# Nanobody variants against eukaryotic translation initiation factor eIF1

The target is arthropod eIF1: MSIQNLNTFDPFADAIKGADYDVQDGLVHIRIQQRNGRKTLTTVQGLSAEYDLKKIVRACKKEFACNGTVIEHPEYGEVLQLQGDQRENICQWLTKSGLAKPEQLKVHGF

The starting nanobody, numbered sequentially along its chain, is: ELQLVESGGGLVQAGGSLTVSCAASGDTISNYAMGWSRQAPGKERELVAEIFSTGNPNYADTVKGRFTISRDNAKNTLYLQMNSLKPEDTAMYYCAARVYGASREDYQHWGQGTQVTVSG

Structure prediction before any mutation:
Amino acid sequence: MSIQNLNTFDPFADAIKGADYDVQDGLVHIRIQQRNGRKTLTTVQGLSAEYDLKKIVRACKKEFACNGTVIEHPEYGEVLQLQGDQRENICQWLTKSGLAKPEQLKVHGF
Amino acid sequence: ELQLVESGGGLVQAGGSLTVSCAASGDTISNYAMGWSRQAPGKERELVAEIFSTGNPNYADTVKGRFTISRDNAKNTLYLQMNSLKPEDTAMYYCAARVYGASREDYQHWGQGTQVTVSG
Repeated sequence: MSIQNLNTFDPFADAIKGADYDVQDGLVHIRIQQRNGRKTLTTVQGLSAEYDLKKIVRACKKEFACNGTVIEHPEYGEVLQLQGDQRENICQWLTKSGLAKPEQLKVHGF
Repeated sequence: ELQLVESGGGLVQAGGSLTVSCAASGDTISNYAMGWSRQAPGKERELVAEIFSTGNPNYADTVKGRFTISRDNAKNTLYLQMNSLKPEDTAMYYCAARVYGASREDYQHWGQGTQVTVSG
């Protein structure tokens, strides 16, 4: 079963609304969004355009045993989506893989 | 076997600041996610801040902007800087640790707590 309804929801609705931040601030933004009533999504925004996000999502799906996809956002570009609260897992994976330094990672939500 | 000991609690006036510390022994904190929970009289314990092993912090809305969690892996110590304190922040503050990947509900290592009392 593929990741259901990821492309029909805008995971950035709250972030665009009221956000003061430019998507090109040099940070990798890691957010959590809970869809109506149940499922949590983790989004990763701001990874370098030189990286192949489809390969990255395949690796994360295996490592975290979760569903995931890459979405294209008109304002933020390619964004990685993972099912569940994967914020800690993705911080660790990106750091160990050398794809981001810890100081580049901004974790949102509690 | 990681052991955690909090210190630095005390009485402070509303609007004041206080830093509490958590000294760890028996293991290095570098491989743990660490957190601060608090329990006020008659209330359930609540997590107010956590910091991933990578150093990325996260805060409950009730303390965001006023509290800062930090870790010093070289000193094996966790800190909570509390600014703009309110009487509602009065609680026993506990240091906690969980292995990376464990659920937020699965903090396994806990200190004995340090009391913070905000008057005025």

All structures and binding changes here are computed, not measured, and reflect how a structure prediction model rates each variant's interface.

## The CDR loops around the target helix

Round 1 makes Ala33→Arg in the binder's CDR1, where alanine only grazes target Glu88. The mutation is predicted to be damaging, and the starting design remains the current lead. Arg33 forms a salt bridge with target Asp85 but also comes near the positive charge of target Arg87. Binder Phe52 stops packing against target Cys91, as does binder Arg104 against target Phe110. The repulsion and lost packing probably outweigh the new ion pair.

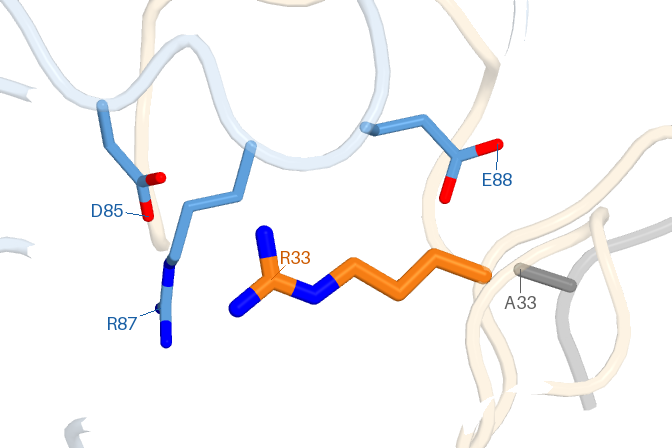
Ala33→Arg is shown with the old side chain in gray, the new one in orange, and target Asp85, Arg87 and Glu88 in blue. The close-ups each come from a single predicted structure, whose polar contacts are dashed; the description keeps to bonds found in a majority of the models.

Round 2 tries Thr54→Val + Gly101→Arg. Thr54, in CDR2, rests against Cys91 and Gln92 of the target helix, while Gly101, in CDR3, brushes target Glu88 and Asn89. The result is a predicted loss, and neither is kept. Val54 makes only glancing contacts and Arg101 finds no steady partner. Binder Glu50 gains a salt bridge to target Arg87, among other new contacts, but the packing lost in round 1 is lost again. The interface seems to shift, and either mutation could be responsible.

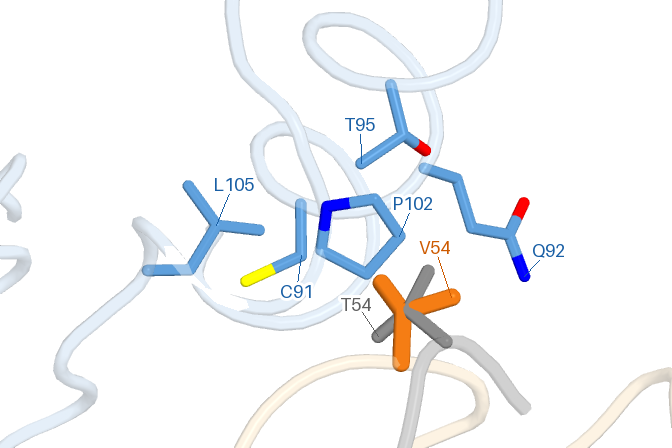
Thr54→Val is shown with target Cys91, Gln92, Thr95, Pro102 and Leu105.

Round 3 pairs Tyr59→Val + Arg98→Glu. Tyr59 in CDR2 lightly touches target Phe110, and Arg98 in CDR3 forms a salt bridge with target Glu88. The predicted effect is strongly negative, and the variant cannot be placed on the target with confidence. Turning an ion pair into two facing carboxylates is the likeliest cause, although losing the tyrosine may contribute.

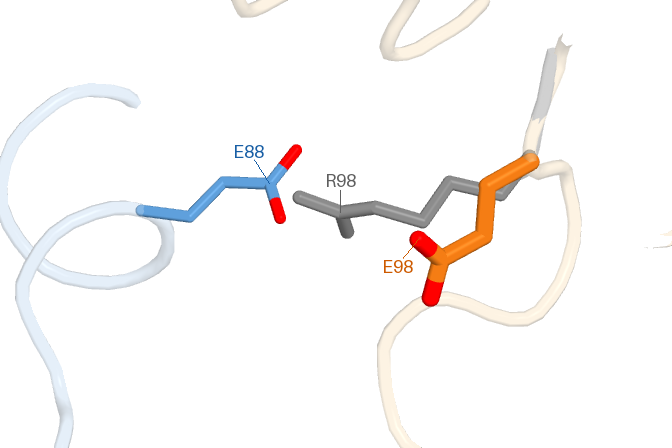
Arg98→Glu is laid onto the starting design's pose beside target Glu88.

Round 4 makes Tyr100→Ala + Arg104→Lys, both in CDR3. Tyr100 lies against target Glu88 and Gln92. Arg104 packs against target Phe110 and hydrogen-bonds to its backbone, close to the like charge of target Arg87. The pair is predicted to be advantageous, and this variant becomes the current lead.

Ala100 hardly reaches the helix, while Lys104 keeps the hydrogen bond and the nearby positive charge but gives up the packing. The backbone of binder Gly101 now hydrogen-bonds to target Glu88. Removing the bulky ring may let the loop settle against the helix, though this round alone cannot divide the credit.

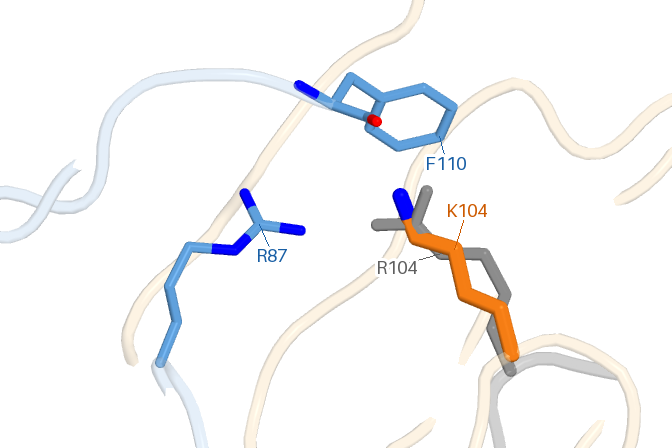
Arg104→Lys is shown with target Arg87 and Phe110.

Round 5 puts Ala33→Arg into this new background, where the alanine still just touches target Glu88. It is predicted to be tolerated, with no clear change, and is not carried forward. This time Arg33 packs against Glu88 and forms a salt bridge with it, and the backbone of binder Ser53 also bonds to that glutamate. Meanwhile, binder Arg98 and Gly101 lose their bonds to it. Glu88 appears simply to trade partners, and the contrast with round 1 shows how much a mutation depends on its surroundings.

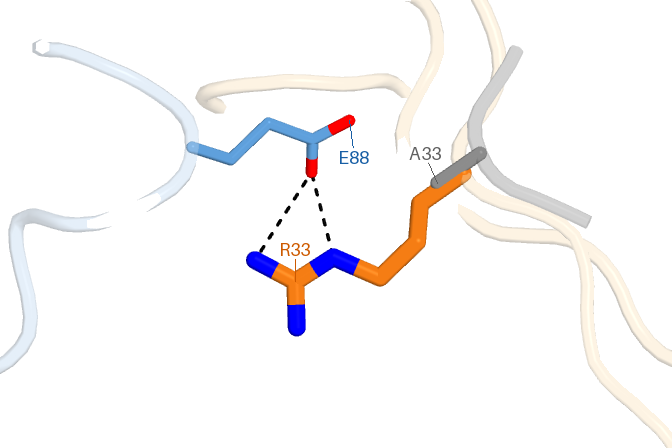
Ala33→Arg is shown with target Glu88.

Round 6 combines Ala33→Ser + Ala102→Leu, replacing CDR1 and CDR3 alanines that each skim target Glu88. A large predicted loss follows, with no reliable binding pose. Leucine may be too bulky where CDR3 approaches the target, but there are no contacts to confirm this, and the serine cannot be ruled out.

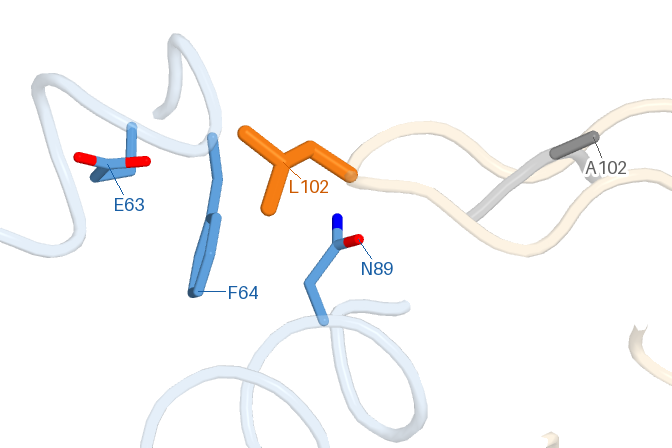
Ala102→Leu is laid onto the current lead's pose near target Glu63, Phe64 and Asn89.

Round 7 makes Ala100→Tyr, restoring the starting residue where alanine has only faint contact with target Glu88 and Gln92. This is predicted to be severely damaging, and the binder's placement becomes uncertain. Since nothing else changes, alanine is clearly favored over tyrosine when Lys104 is present. Tyrosine did pack against the helix in the starting design, which had Arg104, so its cost probably depends on the shape of the whole loop.

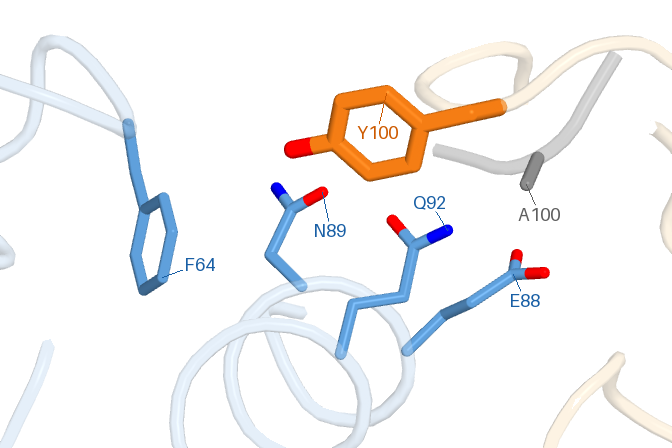
Ala100→Tyr is laid onto the current lead's pose with target Phe64, Glu88, Asn89 and Gln92.

## CDR2 between the helix and the C-terminal strand

Round 8 makes Asn58→Ile in CDR2. The asparagine hydrogen-bonds to the backbone of target Gly109 and leans on target Phe110. The predicted effect is positive, and Ile58 joins Ala100 and Lys104 in the current lead. Isoleucine gives up the hydrogen bond but packs against both Val107 and Phe110 of the target. A nonpolar side chain plausibly suits this patch better, since a hydrogen bond that water could also supply is often worth less than buried hydrophobic surface.

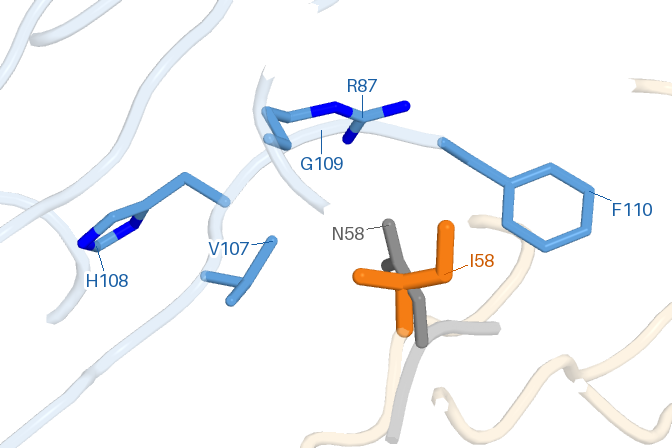
Asn58→Ile is shown with target Arg87, Val107, His108, Gly109 and Phe110.

Round 9 tests Thr54→Val alone, at the position that rests on target Cys91 and Gln92. The outcome is a large predicted loss. Valine has nearly the same shape and touches the same residues, so the contacts do not explain the drop. The threonine hydroxyl may support the loop's conformation or suit the polar surroundings of Gln92.

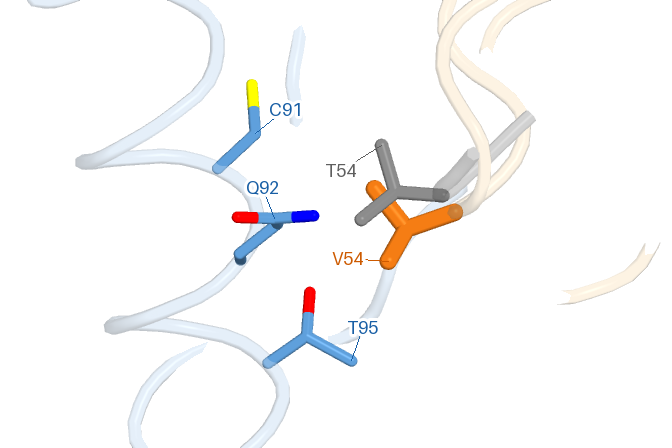
Thr54→Val is shown with target Cys91, Gln92 and Thr95.

Round 10 tries Asn56→Gly + Ile58→Asn. Asn56 packs against target Cys91 and Val107 and hydrogen-bonds to the backbone of target Pro102 and Leu105, while Ile58 covers Val107 and Phe110. Together the mutations are predicted to be highly damaging. Asn58 resumes its earlier contacts, and Gly56 only brushes target Leu105 and Val107. Undoing round 8 presumably explains part of the loss, and removing the side chain that grips the target backbone probably adds to it.

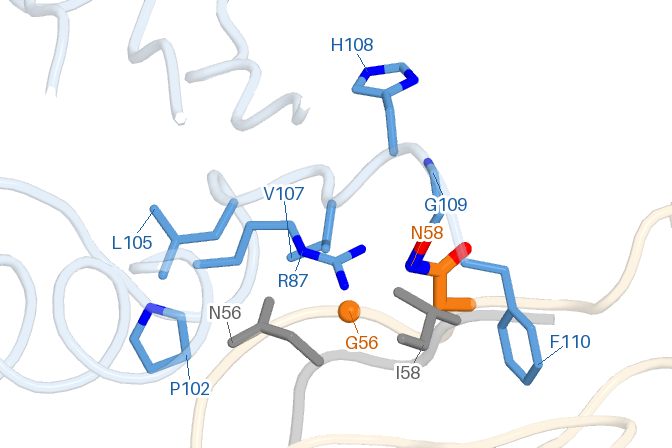
Asn56→Gly + Ile58→Asn is shown with target residues including Pro102, Leu105, Val107, Gly109 and Phe110.

Round 11 changes the residue between those two, Pro57→Glu, where proline makes marginal contact with target Val107. The predicted effect is strongly negative. Glu57 has no lasting contact with the target, and although binder Glu50 and Ser53 gain contacts, neighboring Asn56 stops packing against target Cys91. Proline restricts the backbone, so its likely role is to hold CDR2 in shape for the residues on either side.

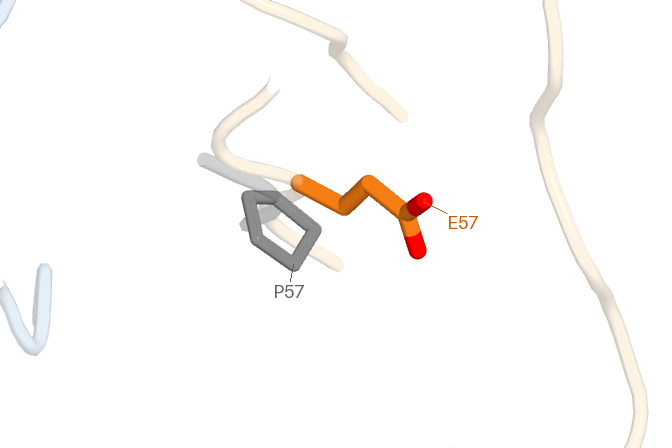
Pro57→Glu is shown with no target residue close enough to be drawn.

## The patch around target Cys91

Round 12 makes Phe52→Leu + Val99→Leu. Phe52 in CDR2 lies across target Arg87, Glu88, Cys91 and Val107, whereas Val99 in CDR3 has no consistent target contact. The pair brings a large predicted loss. Leu52 reaches the same residues, and Leu99 remains without a partner. Binder Glu50 and Ser53 gain contacts, but Asn56 loses its packing against target Cys91 and Arg98 its salt bridge to target Glu88. Leucine may fill this space less well than a flat ring, though Leu99 could also disturb CDR3.

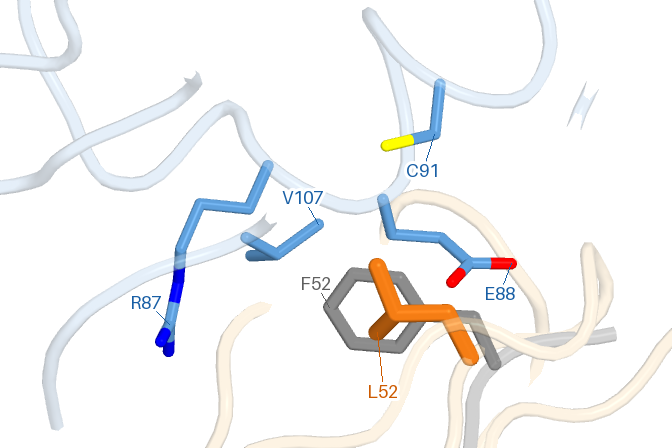
Phe52→Leu is shown with target Arg87, Glu88, Cys91 and Val107.

Round 13 replaces the same ring, which spans the target's helix and strand, with Phe52→Asp alone. The mutation is predicted to be very damaging, and no dependable pose emerges. Although target Arg87 offers a positive charge nearby, aspartate would remove most of the packing surface and put a carboxylate beside target Glu88. Both substitutions at this position fit a preference for a large aromatic side chain.

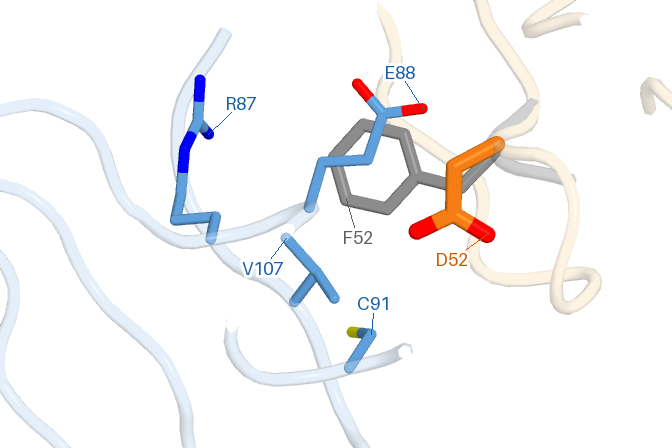
Phe52→Asp is laid onto the current lead's pose among target Arg87, Glu88, Cys91 and Val107.

Round 14 makes Thr54→Ser, again where threonine meets target Cys91 and Gln92. This gives a predicted loss, though a smaller one than valine gave in round 9. Serine stays against Cys91 but no longer packs against Gln92. Serine keeps threonine's hydroxyl and valine keeps its branched shape, yet neither matches it, so the site seems to use both features.

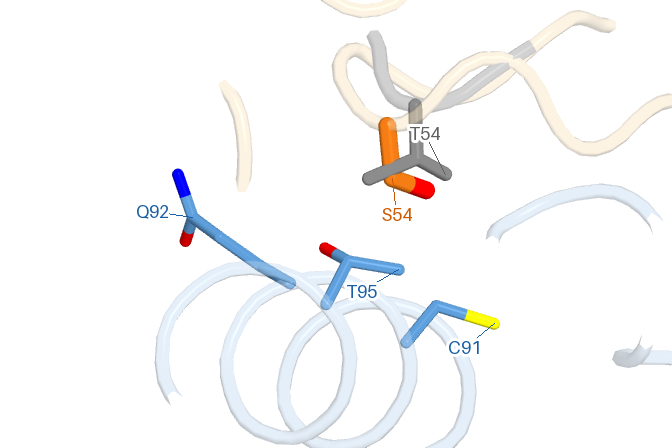
Thr54→Ser is shown with target Cys91, Gln92 and Thr95.

## The target backbone at Pro102 and Leu105

Round 15 pairs Asn56→Asp + Tyr59→Phe in CDR2. Asn56 bonds to the backbone of target Pro102 and Leu105, and Tyr59 grazes target Gly109 and Phe110. The predicted effect is sharply negative, leaving no trustworthy pose. Asparagine's amide can donate hydrogen bonds to backbone carbonyls, whereas the similarly shaped aspartate cannot and adds a charge. That is the more plausible cause, although the tyrosine mutation is not tested separately.

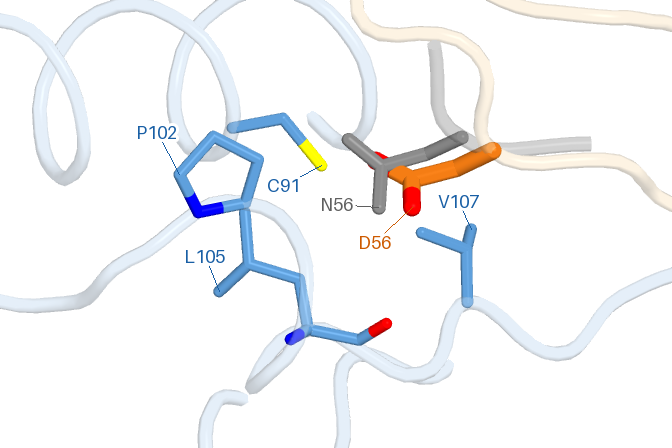
Asn56→Asp is shown with target Cys91, Pro102, Leu105 and Val107.

Round 16 tries Asn56→Glu + Ile58→Leu, changing that same backbone-bonding asparagine and the isoleucine against target Val107 and Phe110. The combination is predicted to be damaging, and the current lead stands. Leu58 keeps the isoleucine's partners. Glu56 packs against target Cys91, Leu105 and Val107 without the backbone hydrogen bonds, and binder Thr54 loses its packing against Cys91. The longer side chain may partly compensate for the missing bonds, but the effect of leucine cannot be separated out.

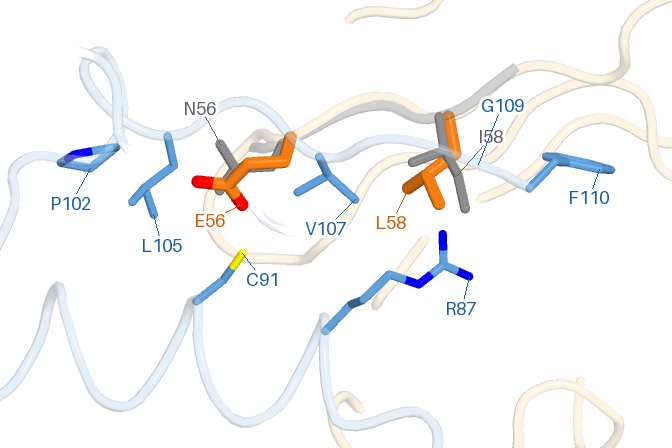
Asn56→Glu + Ile58→Leu is shown with target residues including Cys91, Pro102, Leu105, Val107 and Phe110.

## The whole interface

The best design of the series comes from round 8 and carries Asn58→Ile + Tyr100→Ala + Arg104→Lys: ELQLVESGGGLVQAGGSLTVSCAASGDTISNYAMGWSRQAPGKERELVAEIFSTGNPIYADTVKGRFTISRDNAKNTLYLQMNSLKPEDTAMYYCAARVAGASKEDYQHWGQGTQVTVSG

It shows a large predicted gain over the start, and its interface is modelled with confidence.

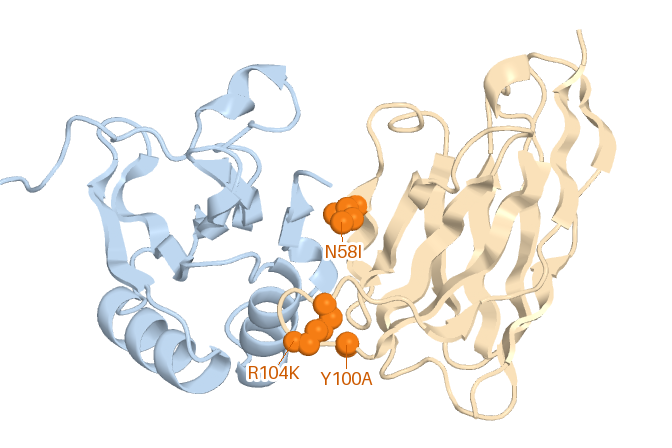
The final complex is shown with the target in pale blue, the binder in pale orange, and side chains that differ from the start as orange spheres.

Against eIF1, the predictions favor a binder whose CDR2 carries most of the interface. They prefer an aromatic Phe52 between the target's helix and strand, Thr54 against target Cys91 and Gln92, the amide of Asn56 on the target backbone, and a hydrophobic Ile58 over target Val107 and Phe110. Pro57 probably keeps these side chains aligned. Around them, binder Ser53 hydrogen-bonds to target Gln92, and framework Leu47 and Ala60 pack against target Phe110.

In CDR3, the predictions favor a positive Arg98 opposite target Glu88 and a small residue at position 100 alongside Lys104. They disfavor variants with acidic residues at binder positions 52, 56, 57 or 98, and even close substitutes for Thr54. Extra salt bridges bring no predicted gain here when they come at the cost of existing packing or bonds.